A nanobody on the helical face of SsgA

The surface this nanobody covered was mostly helical, with leucines and alanines in the middle and aspartates, arginines and stretches of loop around them. It belonged to SsgA from Streptacidiphilus, a member of the Streptomyces sporulation and cell division protein family. Nothing was tested at the bench, so all structures and binding effects here are a model's predictions.

The target sequence: MSMRISHDLIAYQVLSDRRSRAVATRLEYDDRRPHEVRVVFHTDRRDAVAWVFARDLLLDGLGAPSGCGDVRIQPSARGDGHLLSLLLTGEDGVALIELPAAEVGAFALQSLRLVPRGREPQPPDLDALTAQLLA

The starting nanobody: QVQLVESGGGLVQPGGRLRLSCAASGFTSPISVMQWYRQSPGTERELVAAIVLILGVTDYGDSVKGRFTISRDNAKTTVYLEMNSLKPEDTATYYCSARARGRQYWGRGTQVTVSS

Backbone model:
Amino acid sequence: MSMRISHDLIAYQVLSDRRSRAVATRLEYDDRRPHEVRVVFHTDRRDAVAWVFARDLLLDGLGAPSGCGDVRIQPSARGDGHLLSLLLTGEDGVALIELPAAEVGAFALQSLRLVPRGREPQPPDLDALTAQLLA
Amino acid sequence: QVQLVESGGGLVQPGGRLRLSCAASGFTSPISVMQWYRQSPGTERELVAAIVLILGVTDYGDSVKGRFTISRDNAKTTVYLEMNSLKPEDTATYYCSARARGRQYWGRGTQVTVSS
């Protein structure tokens, strides 16, 4: 059977310089999708909002700015080393989320324990890659 | 020149101890995570220990938890693996690895042999 890990934590959506909103948050990692992490935000008790992005982006973001697209992660200047900044760009706008860095770090390391570097499954479709090169 | 250089491996008796070191040099961007892996012939590579370098958060493989300790120096350029209560099953090549600048770096490994 596949293995999963999850961490529950409180994130804070930054609304202004002096205002933030607590958001119940779950981090998820599944060995069937070893290159991805999933972050689920539970807003207002009705719906959950999920974001999926590269595990490597999270691992890099623990130490320096990471990402160049819809998901950007870095250590936060606001937290004296205790916060991780997550910038999410979607169709409805941009959200800035601050996460407890130690808890996110622990989750990221646990994902490496579940699927170590060099043991991630390779993409199964070499024929599709060959077809792209020939086209 | 990015380099990870392991040292401290060797032959030790069961129940003994060893301290491995991994010196990182030539990195122009911050290292986010440093890791120790091991592999024996005929087995899959396994994670032994990891540390988020600037936070000090650690994690360990189940087979070594309570016996091995990962740590870092004050300059955060060297990572150590203190190995206590060594068993024959710990015999392996131990590799240091680091995550920086969107890349995974690997050392060449150091041999640890636990034998009578």

Residues were numbered sequentially along each chain, without an antibody numbering scheme. Each variant was made from the baseline, meaning the best design so far, and compared with it.

The first substitution was V57F in CDR2, where the valine lay against the target's Ala102 and Ala106. This variant was predicted to bind far more weakly and was dropped. No reliable placement on the target emerged, so its contacts were unknown. A valine already touching two alanines on a helix probably left little room for a phenyl ring.

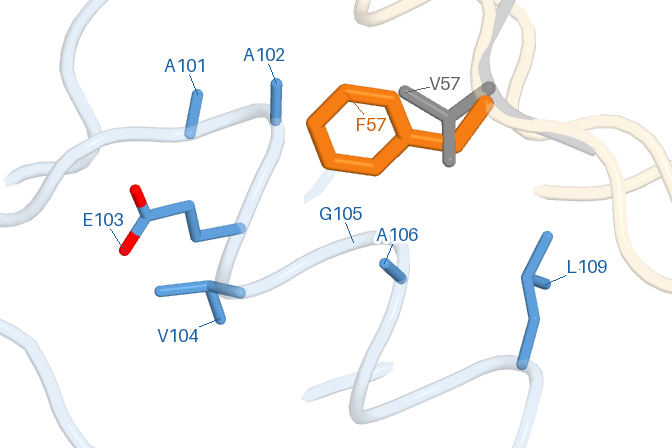
V57F laid onto the baseline's pose near target Ala102 and Ala106, with the old side chain gray, the new one orange and the target's residues blue. Here and below, any dashes link polar atoms that lie close in one sampled model; some don't hold up in repeat predictions, and the text doesn't count them.

Q104H changed a CDR3 glutamine that touched and hydrogen-bonded to the target's Arg117. It scored below the baseline and was set aside. Histidine kept both interactions, so those contacts did not explain the result. Elsewhere, binder Ile54 gained contact with target Gly63, while binder Tyr37, Leu47 and Arg99 each lost some packing, suggesting a subtly poorer overall fit.

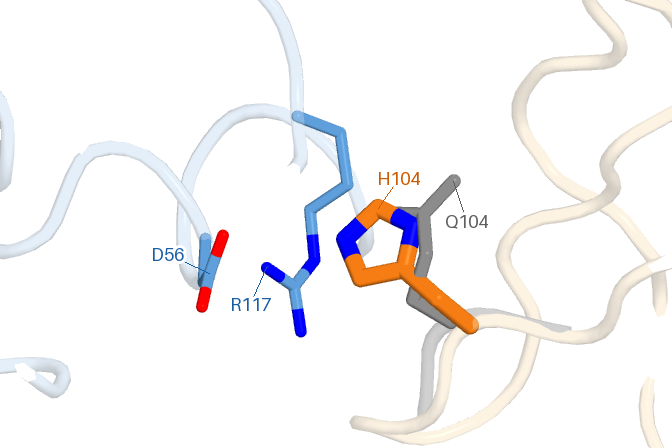
Q104H with target Asp56 and Arg117.

In CDR1, S32G removed a serine that hydrogen-bonded to the backbone of target Leu59 and rested on Asp60. The substitution was predicted to diminish binding sharply, and serine stayed. Glycine only grazed target Gly63, and binder Tyr37 and Trp106 lost their packing on target Arg117. The small polar side chain had probably helped fix the nanobody's position.

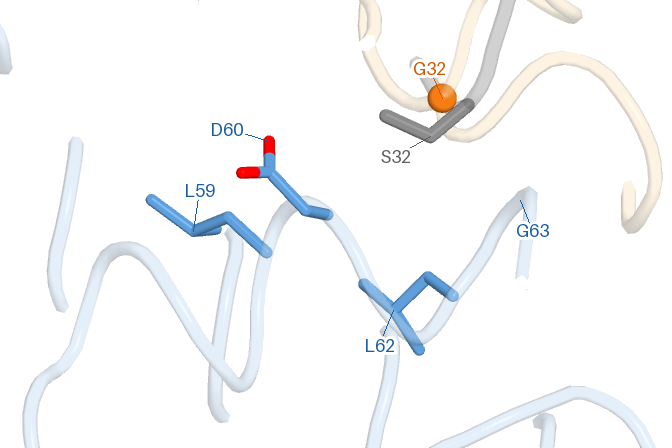
S32G with target Leu59, Asp60, Leu62 and Gly63.

Nearby, P30T replaced a CDR1 proline that sat against the target's Ala64. The variant was predicted to bind more tightly and became the baseline. Threonine touched the neighboring target residue, Gly63, instead. That was a modest exchange of contacts, so the benefit may have come from freeing the loop of proline's backbone constraint.

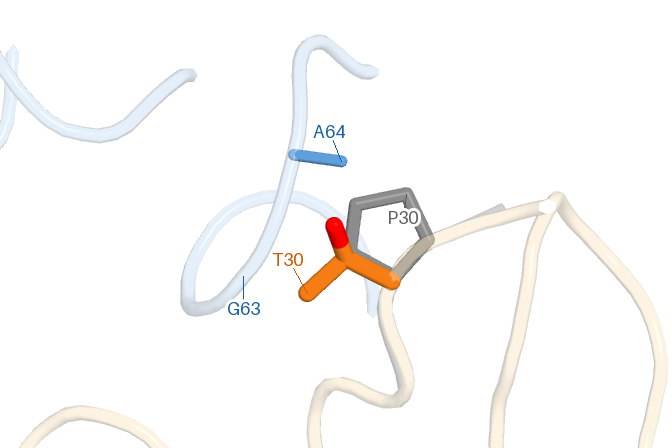
P30T with target Gly63 and Ala64, the old binder laid onto the new pose.

R101Q altered a CDR3 arginine with no consistent target contact. It scored above the baseline and was carried forward with Thr30. Glutamine made no lasting contact either, but binder Glu44 regained a salt bridge to target Arg119, and the backbone of binder Gly102 lost a hydrogen bond to target Asp60. The cause was unclear, though shedding a positive charge might have suited a site bearing several arginines.

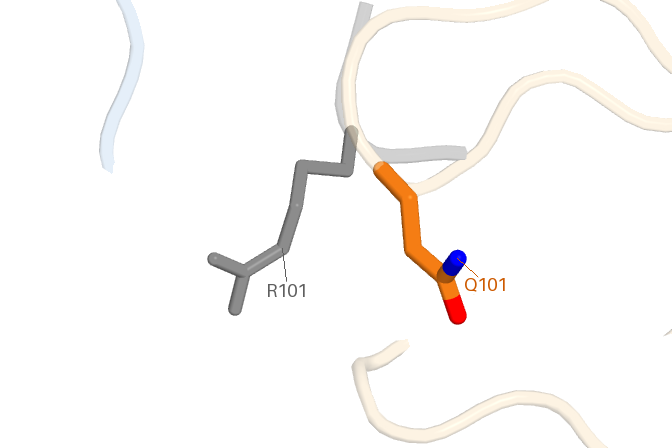
R101Q, with no target residue close enough to be drawn.

Next came Q35K, at a CDR1 glutamine lying against the target's Leu112. Predicted binding was much weaker, and the substitution was discarded. The model could not settle on a convincing complex. Lysine may have placed a charge where it was costly to bury, beside a leucine and near the target's positive Arg117.

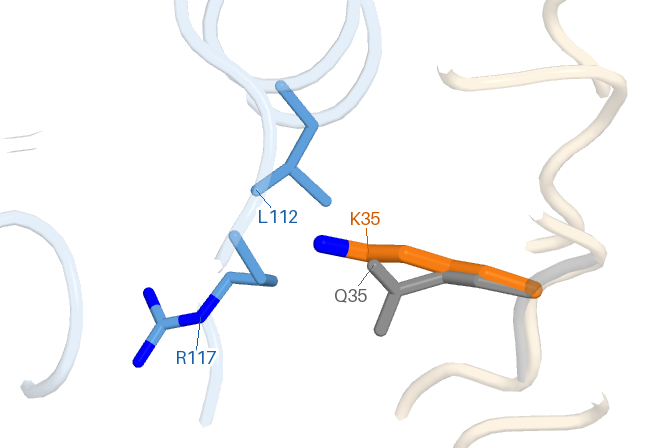
Q35K laid onto the baseline's pose near target Leu112 and Arg117.

R99K concerned a CDR3 arginine that formed salt bridges with the target's Asp56 and Asp60, despite lying near the like charge of Arg117. This variant scored far below the baseline, so arginine remained. Lysine touched target Asp56, Leu59, Asp60 and Arg117 but kept only the Asp60 bridge, and binder Tyr37, Val52 and Trp106 lost some packing. Arginine's broad guanidinium group could apparently span two carboxylates where lysine's single amino group could not.

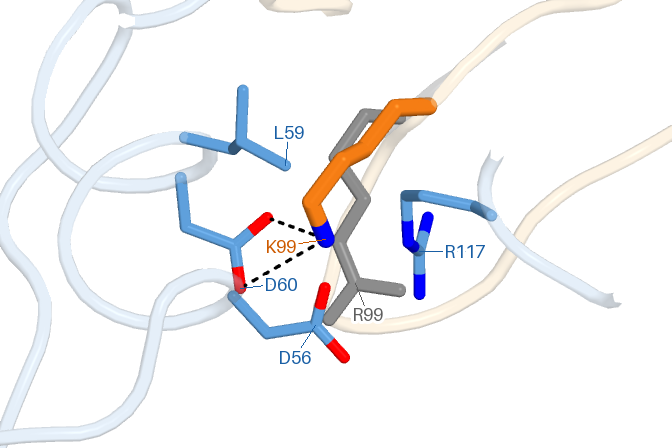
R99K with target Asp56, Leu59, Asp60 and Arg117.

Q104M returned to the glutamine hydrogen-bonded to target Arg117. It was predicted to diminish binding and was not kept. Methionine scarcely reached that arginine, and the nanobody shifted, losing Tyr37's contacts with target Arg117 and Glu44's bridge to target Arg119. Taken with the histidine result, this suggested that both the polarity and the shape of glutamine mattered.

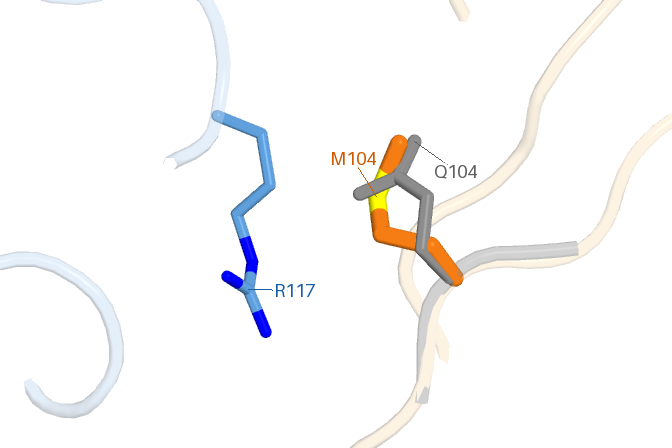
Q104M with target Arg117, the old binder laid onto the new pose.

Back in CDR2, I51W enlarged an isoleucine that only brushed the target's Leu109. The variant was predicted to bind much more weakly and went no further. It yielded no trustworthy binding arrangement. This position commonly points into a nanobody's own core, so tryptophan may have distorted the support for CDR2.

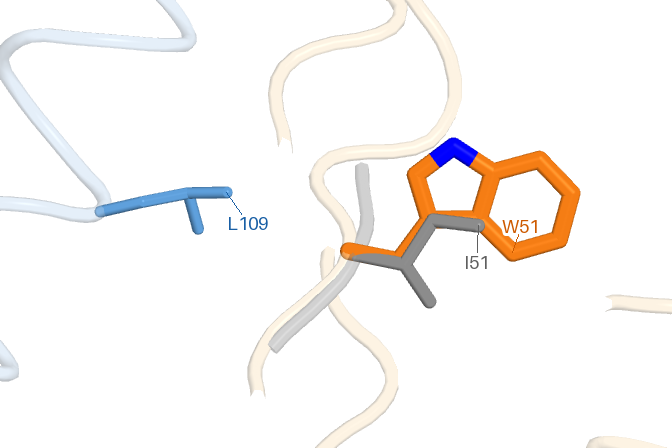
I51W laid onto the baseline's pose near target Leu109.

I54R changed another CDR2 isoleucine, this one resting on the target's Gly63. It was predicted to boost binding greatly and joined Thr30 and Gln101 in the baseline. Arginine hydrogen-bonded to the backbone of target Leu62 and Gly81 and lay against Pro75, although binder Val52 lost contact with target Gly105. Its length and hydrogen-bond donors probably let it use backbone carbonyls that isoleucine could not engage.

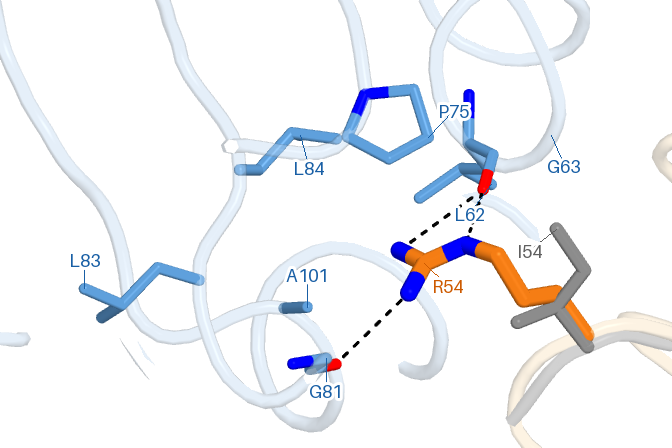
I54R with target Leu62, Gly63, Pro75, Gly81 and neighboring residues.

G102A added a methyl group to a CDR3 glycine in marginal contact with target Asp60. It scored about level with the baseline, which stood. Alanine's contact was just as faint, suggesting that the methyl found neither an obstacle nor anything useful to cover.

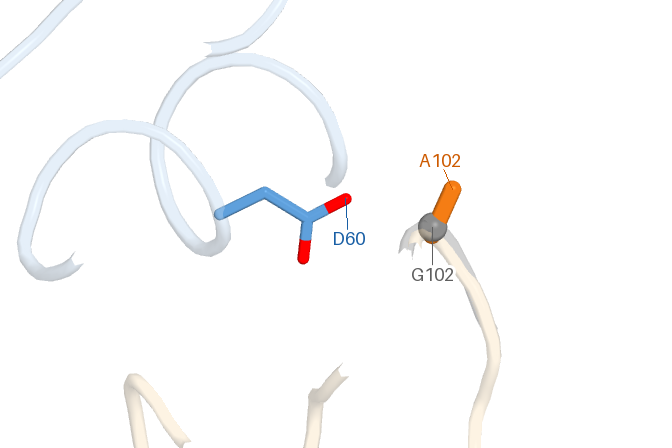
G102A with target Asp60.

T30I revisited the CDR1 threonine that touched target Gly63. Predicted binding was essentially unchanged, and threonine was retained. The similarly branched isoleucine made the same contact, so the hydroxyl appeared dispensable.

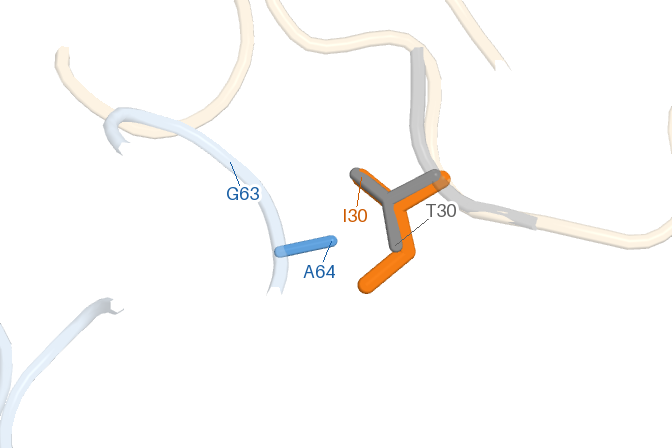
T30I with target Gly63 and Ala64.

T30Y put an aromatic ring in place of that same threonine beside target Gly63. The variant scored about the same as the baseline and was not adopted. Tyrosine merely skimmed target Ala64, while binder Gly102 recovered its backbone hydrogen bond to target Asp60. The position seemed open enough to accept bulk without profiting from it.

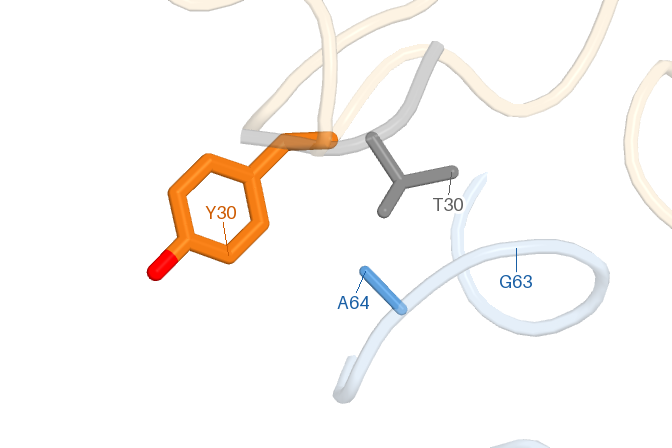
T30Y with target Gly63 and Ala64.

S32Y brought the same ring to the serine that bonded to target Leu59's backbone and touched Asp60. It scored far below the baseline and was rejected. Tyrosine touched target Leu59, Asp60 and Gly63, and both it and binder Gly102 hydrogen-bonded to Asp60. However, the bond to Leu59 vanished, as did binder Thr30's and Gln35's packing and Tyr37's hydrogen bond to target Arg117. Since glycine had also fared badly, the site probably called for a small side chain able to bond to the backbone.

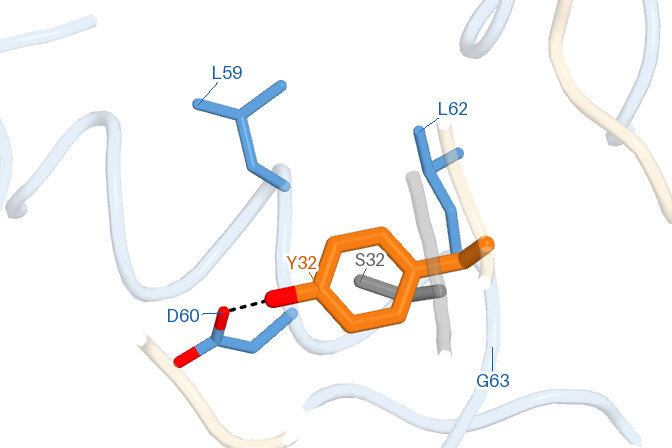
S32Y with target Leu59, Asp60, Leu62 and Gly63.

T30G removed the threonine side chain that lay on target Gly63. The variant was predicted to bind about as tightly, leaving the baseline in place. Glycine had no persistent target contact; binder Val52 regained target Gly105, and binder Tyr60 lost a backbone hydrogen bond to target Arg113. With four different residues faring alike here, the earlier gain most plausibly came from losing proline.

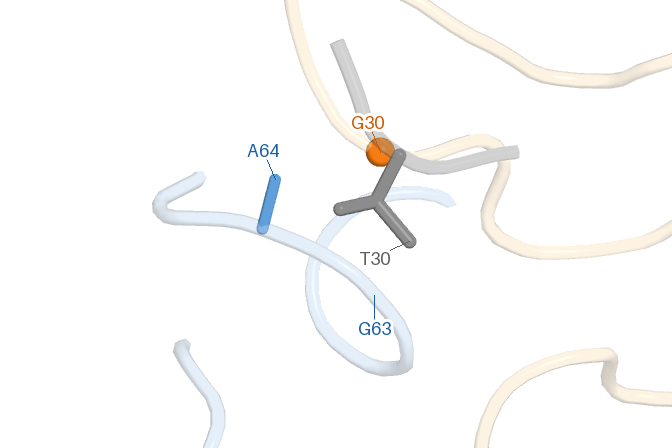
T30G with target Gly63 and Ala64.

The best design overall was P30T/I54R/R101Q. It was predicted to bind far more tightly than the starting nanobody, and its interface was modelled with confidence.

Its sequence: QVQLVESGGGLVQPGGRLRLSCAASGFTSTISVMQWYRQSPGTERELVAAIVLRLGVTDYGDSVKGRFTISRDNAKTTVYLEMNSLKPEDTATYYCSARAQGRQYWGRGTQVTVSS

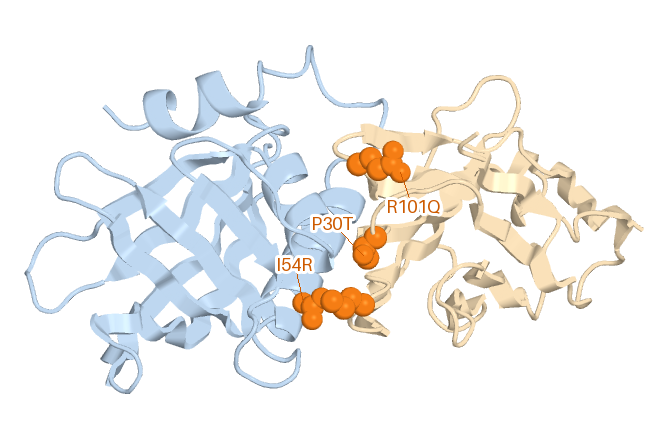
The whole final complex, with the target pale blue, the binder pale orange and the side chains that differ from the start as orange spheres.

For this target, the predictions favored a compact hydrophobic center, with binder Val33, Leu47, Ala50, Val52, Leu55 and Val57 covering the helical surface around target Leu109. Of those, only Val57 was varied. Around the center they favored specific polar side chains on the binder: serine at 32 for the backbone of target Leu59, arginine at 54 for the backbone of Leu62 and Gly81, arginine at 99 for Asp56 and Asp60, and glutamine at 104 for Arg117. Binder Tyr37 and Trp106 also covered target Arg117, while binder Asp59 and Glu44 paired with target Arg113 and Arg119, though these were never substituted.

The predictions argued against large aromatics at binder positions 32, 51 and 57, glycine at 32, lysine at 35 or 99, and histidine or methionine at 104. They preferred neutral glutamine to arginine at 101, tolerated alanine at 102, and at 30 favored every residue tried over the original proline.